The target is an SCP-2 sterol transfer family protein from Actinomycetes. Its binding site combines strands carrying several lysines with loops that expose proline, valine, methionine and phenylalanine, so a charged surface lies beside a nonpolar one.

The target sequence: MSTDGSWQLDIESPLGKQSLWVELTEEGEKLIGKARANGQVIDPDIIDGEMVGDVAAWKIKCRKPVPLTMKITVTVNGDTMTGKAKPGMFGTFPVTGRRV

The starting design, a helical minibinder of 75 residues: SEEEEEERAEEEETARDQEAAAEQYSGNEEFASRLRSLVSTFKELMKSDSKEARRQRKRIKRRMRRLILKHLRQQ

The predicted pose of the binder on its target:
Amino acid sequence: MSTDGSWQLDIESPLGKQSLWVELTEEGEKLIGKARANGQVIDPDIIDGEMVGDVAAWKIKCRKPVPLTMKITVTVNGDTMTGKAKPGMFGTFPVTGRRV
Amino acid sequence: SEEEEEERAEEEETARDQEAAAEQYSGNEEFASRLRSLVSTFKELMKSDSKEARRQRKRIKRRMRRLILKHLRQQ
């Protein structure tokens, strides 16, 4: 559906720009998918994915350089995503994404 | 409330993740010992909903964050 497909997200943080690639599939109010990251070792399966209207939210477990849970909440508009990423206790940062 | 449930869930995630971080870097005994001590204090403070306990949990999170960032700069 409208969120289904492949996306590249860019996260702006004090440590620099980080990229996340995610394949998303809507299953009712749930999102399932797989992700990979640049510079981080992550569990590839997204967790707790959900859609409420145009808002998509999911989590990713990161393992290296330190274990943390990254929460992502974005508004989907056609081929773009905008929102926030919260990597554990390390802050909340803007994120933008595009369909790829 | 839903906000309190979400905050509780996030704190539980934080405790688990920081225990895992201490284990992941257990070869650095000074770092791992200090991080484990902070996690232990954080978990004890999680047993209370008082304003003082919440304030102290925020303070402990800041110390954990500083400790981890310092450790990563030295890697």

In binder helix 1, E10, E13 and D17 form salt bridges with target K71, K59 and K61, respectively, while Q24 and Y25 hydrogen bond to the backbone of target P65. In helix 3, M64, R65, I68 and L69 gather around target M89 and F90, and L72 rests on target P65 and V66.

All structures and shifts in binding here are computed, and none is confirmed by measurement. Each design alters the template, meaning the best binder so far, and is compared with it. Every change is in the binder.

What does E10D/D17T/Y25I do to the starting design? Predicted affinity is much lower. Binder D17 holds target K61, P67, L68 and T69, whereas threonine keeps only L68. Isoleucine at 25 cannot supply tyrosine's hydrogen bond to target P65, and the shorter acid at 10 switches from target K71 to K86. The lost polar bonds plausibly matter, though the three changes cannot be separated.

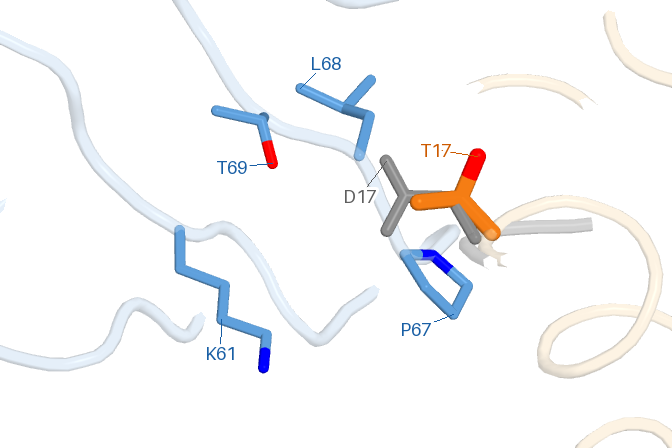
D17T beside target K61, P67, L68 and T69, with the old side chain gray, the new one orange and target residues blue. Throughout, dashed lines are the polar contacts of just the one model drawn; a bond that most other predictions lack is treated as absent in the text.

How does E13Q/R65L/L72V fare? It comes out far behind in the prediction, with the binder docked differently. Neutral glutamine at 13 loses the salt bridge to target K59, and the shorter valine at 72 no longer reaches target V66. Leucine at 65 leaves target M89 and lies against P14, F90 and F93.

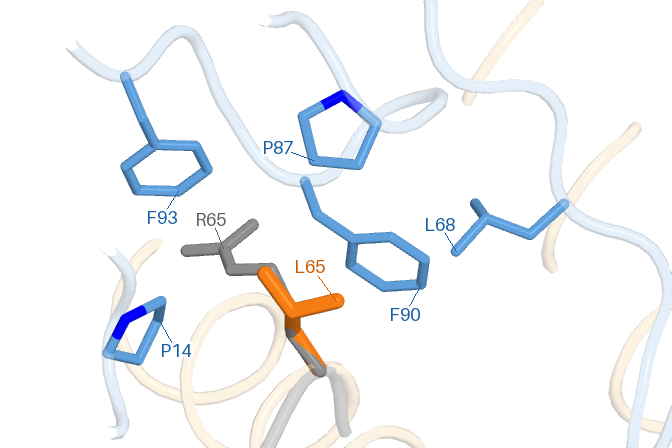
R65L near target P14, F90 and F93, with the old binder laid onto the new pose.

What about Q24V/L69Y/L72F? This design is predicted to diminish binding. Valine at 24 cannot make glutamine's hydrogen bonds to the target backbone at R63 and P65. The aromatic rings at binder 69 and 72 meet the same partners as the leucines, so the added bulk seems to offer little in return.

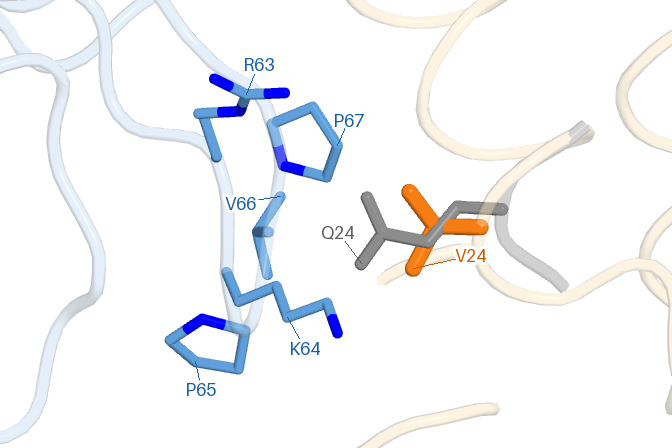
Q24V beside the target stretch from R63 to P67.

Where does T14Y/A21Q/R65F land? Far behind the template in the prediction. Binder Y14 gains packing against target M89 and F90, and Q21 reaches target R63. However, phenylalanine at 65 lacks arginine's hydrogen bond to the target M89 backbone, and binder D17 and A20 come off target P67. The larger side chains may disturb how helix 1 sits.

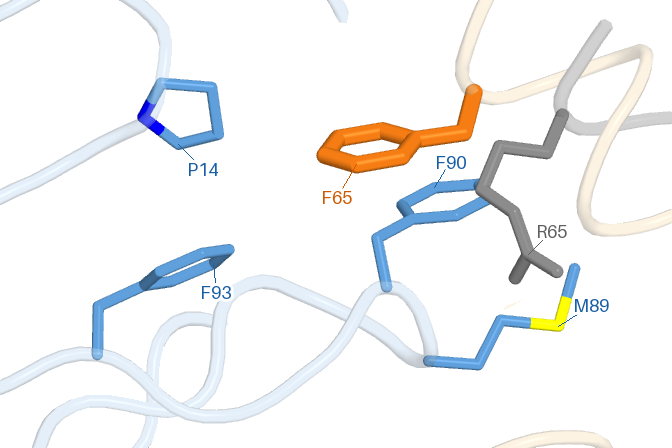
R65F among target P14, M89, F90 and F93.

What happens with D17Q/Y25W/L69W? Predicted binding falls sharply. Glutamine at 17 preserves the hydrogen bonds to target T69 but has no charge to pair with target K61. Binder W25 trades its backbone bond for packing on target V66 and P67, and W69 spreads across target P14, L15 and F93. The new nonpolar contacts apparently do not cover the losses.

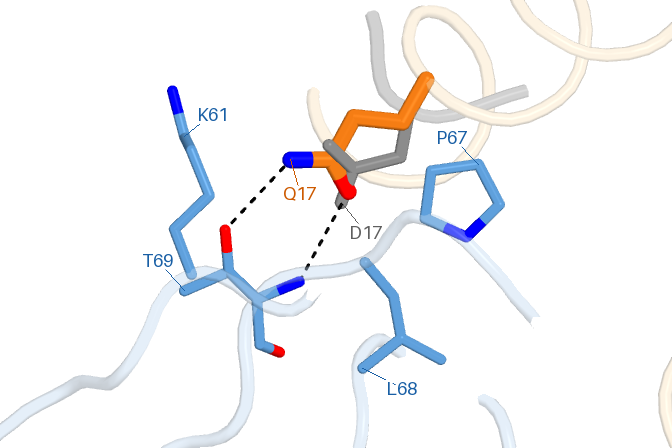
D17Q with target K61, P67, L68 and T69.

And T14M/Y25L/R65F? Predicted affinity is again much lower, and the binder shifts on the site. Binder M14 and F65 both settle against target F90, but L25 only grazes target P65, and binder D17 loses its salt bridge. Neither replacement at 25 or 65 can donate a side-chain hydrogen bond, which may leave the helices less firmly positioned.

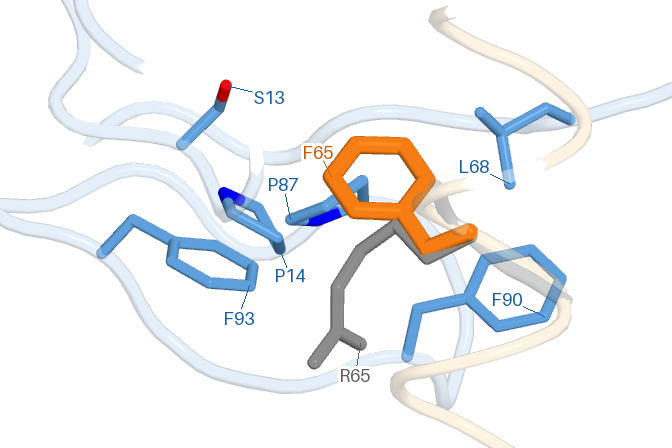
R65F near target P14, P87, F90 and F93, with the old binder superimposed on the new pose.

What comes of E2P/A21T/L69P? It is predicted to boost binding and becomes the template. Proline at 69 keeps target F90 and adds P14, threonine at 21 meets target V66, and position 2 has no lasting contact. Binder E13 now pairs with target K61 and hydrogen bonds to T69, while binder D17 lets go of target L68 and T69.

Proline usually disrupts a helix, but near the end of helix 3 its compact ring may be tolerated and fit these loops well. The gain belongs to the three changes together.

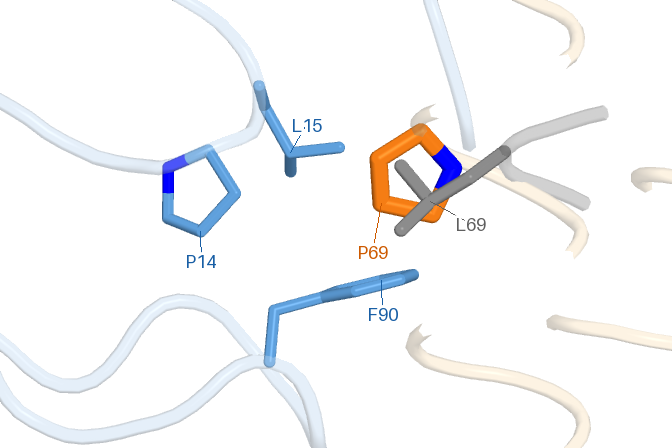
L69P beside target P14, L15 and F90.

How does this template take D17S/L72F? The design comes out far behind in the prediction, and no reliable bound arrangement emerges. Serine removes the charge that pairs with target K61, and phenylalanine could crowd target P65 and V66, but these are inferences from the template's contacts alone.

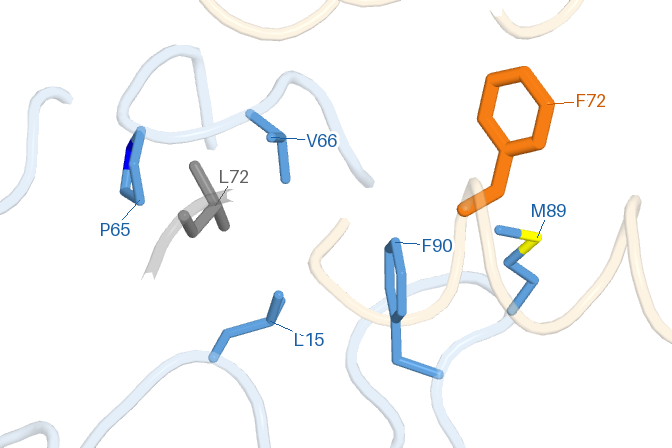
L72F near target P65, V66 and F90, with the variant laid onto the template's pose.

What follows from E6D/Y25E/R65L? Predicted affinity is much lower, and the binder's placement is uncertain. In the template, binder E6 pairs with target K71, while Y25 and R65 bond to the target backbone at P65 and M89. Neither charged glutamate nor leucine can donate to a backbone carbonyl, so two attachments are probably lost at once.

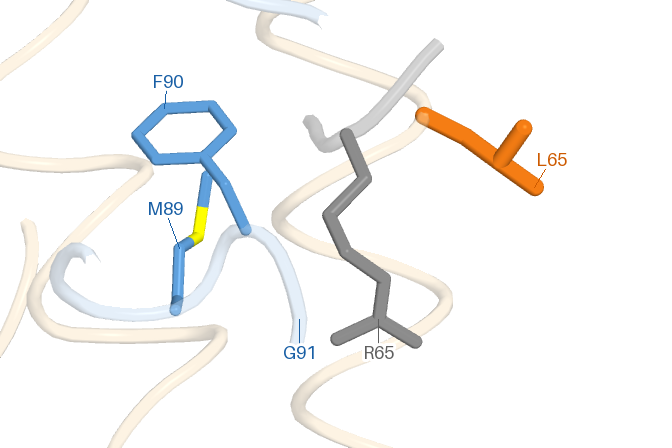
R65L beside target M89, F90 and G91, with the variant overlaid on the template's pose.

Then what of A20G/R65V? Predicted binding is about the same, and the template stays. Glycine at 20 just brushes target P67, as alanine does. Valine at 65 gives up the hydrogen bond but stays against both target M89 and F90. Leucine and phenylalanine there lose M89 wherever a pose is available, which suggests that this packing matters more than the bond.

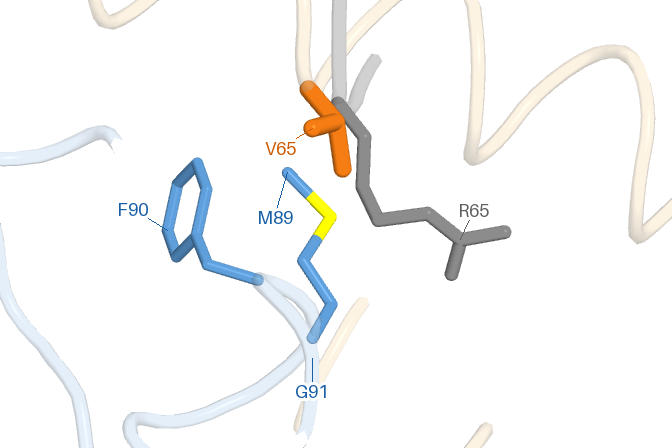
R65V with target M89, F90 and G91.

What is the effect of D17E/K61R? It is predicted to diminish binding greatly. Both changes preserve charge while lengthening a side chain. In the template, binder D17 pairs with target K61, and the binder's own K61 lightly touches target M89. The variant has no dependable pose, so contacts cannot explain the drop.

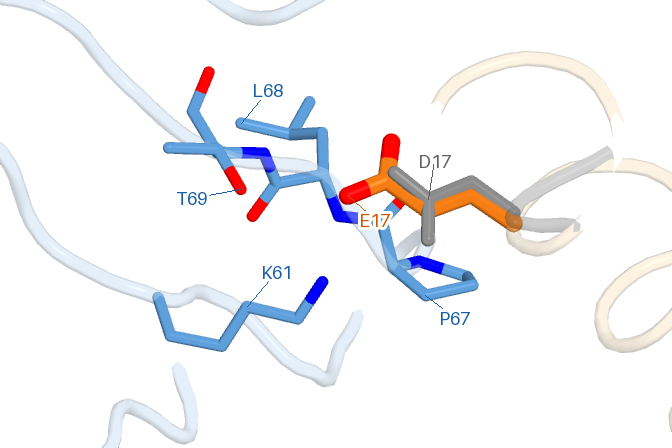
D17E near target K61, P67, L68 and T69, with the variant placed in the template's pose.

How about Q24M/H71F? Predicted affinity is higher, and both changes pass into the template. Methionine at 24 exchanges a hydrogen bond to target P65 for packing on K64, whose long hydrocarbon stem can suit a flexible nonpolar partner. Binder position 71 has no stable target contact before or after, though it could act within the binder. Binder D17 also loses its salt bridge, so that pairing appears dispensable here.

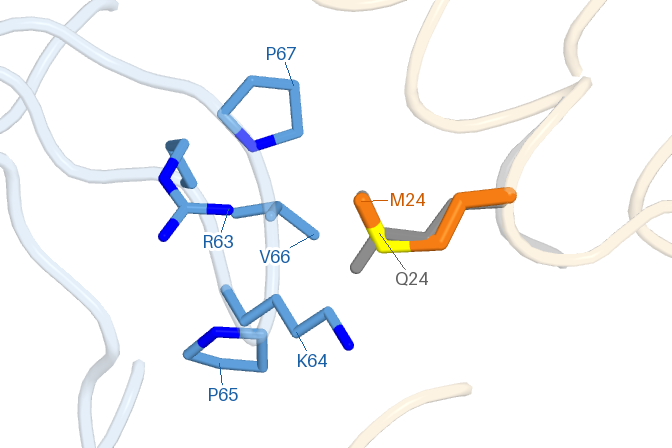
Q24M beside target R63, K64, P65, V66 and P67.

What does E10W/I68W bring? A much lower predicted affinity. Tryptophan at 10 covers target T69, K71, K86 and G88 but forfeits the salt bridge to K71. Tryptophan at 68 adds target V66, while binder L72 loses that same partner and P69 loses target F90. The large ring may be displacing its neighbors.

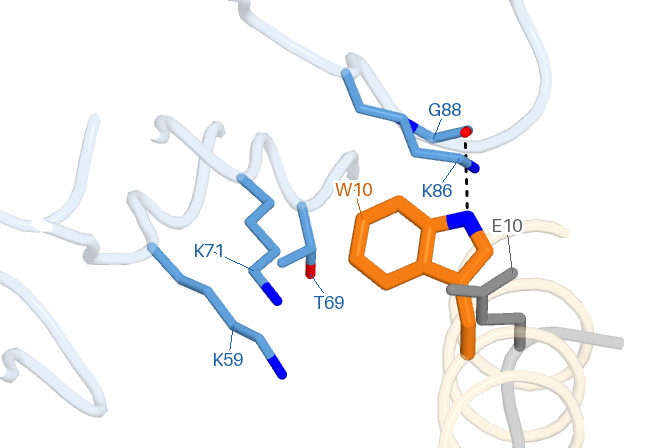
E10W among target K59, T69, K71, K86 and G88.

Where does T21W/L72M stand? It comes out far behind in the prediction, without a trustworthy pose. By now binder T21 only skims target V66 and P67, and tryptophan may be too large for that gap. Methionine at 72 may also fit target P65 and V66 less well than branched leucine.

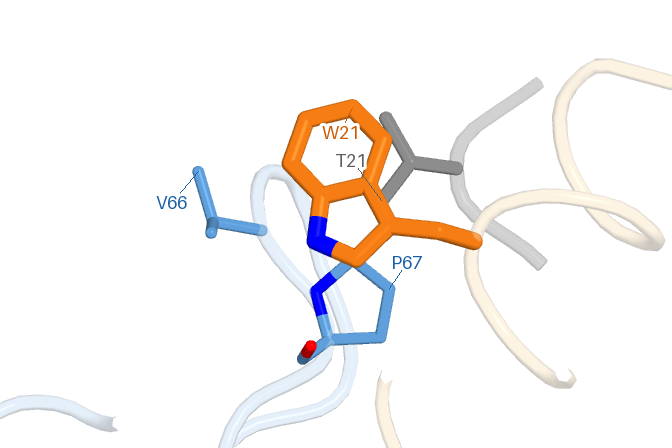
T21W beside target V66 and P67.

What happens with T14N/K61T? The prediction is essentially level, so neither change is kept. Asparagine at 14 lies against target M89 as threonine does, and binder T61 makes firmer contact with that methionine. Binder E10 adds a salt bridge to target K86, with no evident net benefit.

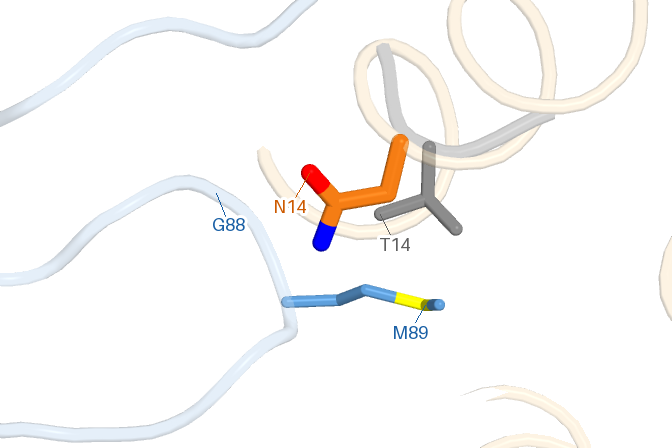
T14N next to target G88 and M89.

And D17E/L45A? Predicted affinity hardly moves, and the template is retained. Glutamate at 17 keeps target P67 and adds L68 and a hydrogen bond to the T69 backbone. Position 45, in binder helix 2, makes no steady contact with the target. The longer acid can thus be accommodated in this setting, unlike in its earlier pairing with K61R.

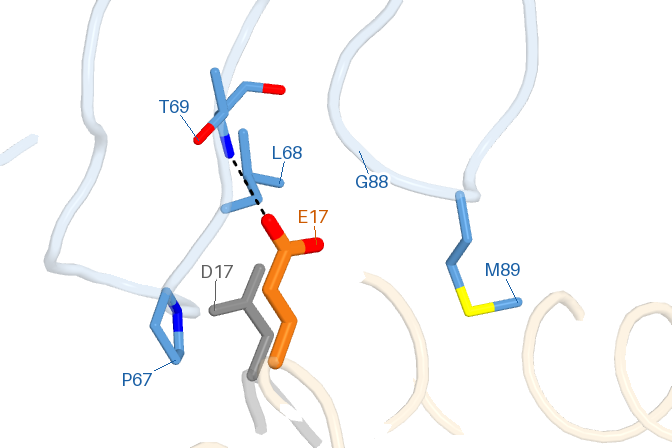
D17E with target P67, L68, T69, G88 and M89.

How does T14N/A15L/K61T compare? It is roughly even with the template in the prediction and is not carried forward. Binder N14 keeps target M89, T61 only grazes it, and E10 again gains target K86. Leucine at binder 15 finds no partner, and since T14N/K61T is also level, A15L appears to add little.

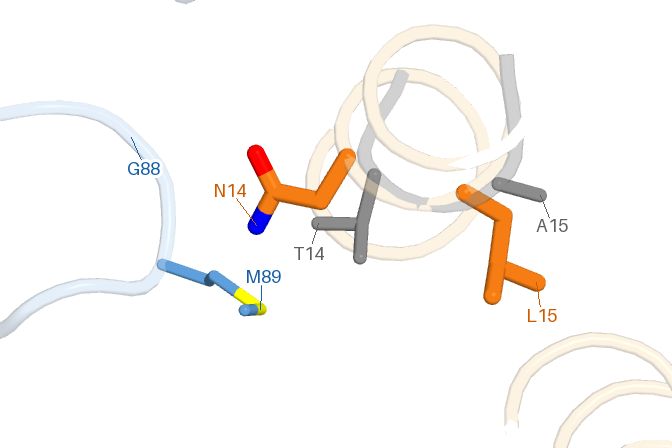
T14N/A15L near target G88 and M89.

What about T14N/D17E/M24Q? Predicted affinity is much lower, and the binder cannot be placed reliably. Restoring glutamine removes the methionine that rests on target K64. Because T14N and D17E are each tolerated in other designs on this template, suspicion falls on M24Q, although the combination itself could be responsible.

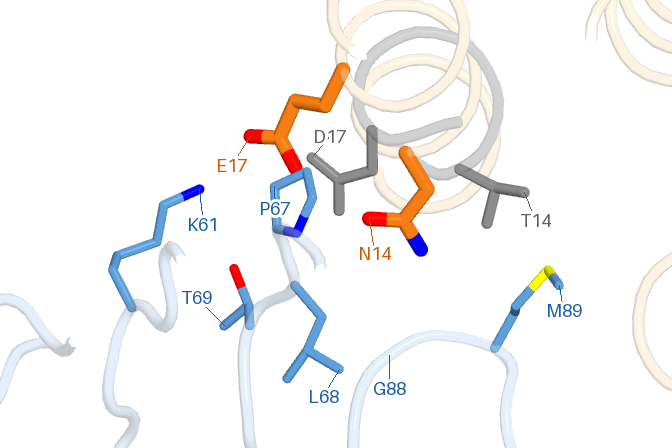
T14N/D17E near target K61, P67, T69 and M89, with the variant laid onto the template's pose.

The best design overall carries E2P/A21T/Q24M/L69P/H71F. It comes out far ahead of the start in the prediction, with a confidently modelled interface.

Its sequence: SPEEEEERAEEEETARDQEATAEMYSGNEEFASRLRSLVSTFKELMKSDSKEARRQRKRIKRRMRRLIPKFLRQQ

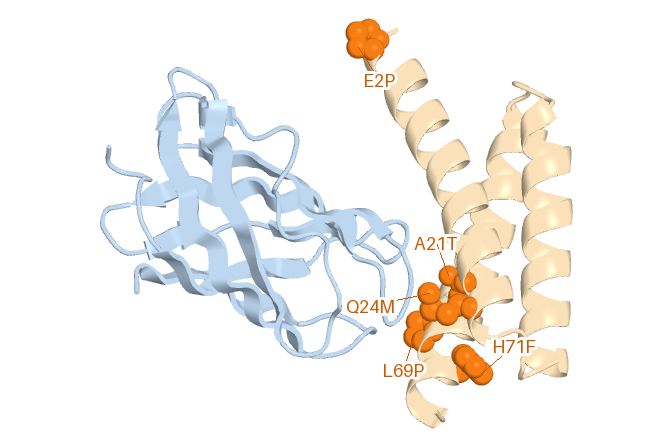
The whole final complex, with the target pale blue, the binder pale orange and side chains that differ from the start as orange spheres.

So what does this target want from a binder? Along helix 1, the predictions favor acids facing the strand lysines, with binder E10 at target K71 and E13 at target K61 and T69. Binder T14 and Q18 lie against target M89, and asparagine can serve at 14. Aspartate is the safest choice at binder 17, beside target P67, while glutamate depends on context. Farther along, the favored pair is a flexible nonpolar M24 on target K64 and Y25 donating a hydrogen bond to the target P65 backbone.

Along helix 3, the predictions favor close packing without extra bulk. Binder M64 and R65 cover target M89, and R65 and I68 meet target F90, with valine tolerated at 65. Compact binder P69 fits against target P14, L15 and F90, and binder L72 sits on target P65 and V66.

The predictions argue against replacing binder E10, Y25 or L72, and against large aromatics at binder 10, 14, 21, 65, 68, 69 or 72, though each of these is tested only alongside other changes. Against this target, extra contacts seem to offer little when they unseat the ones already there.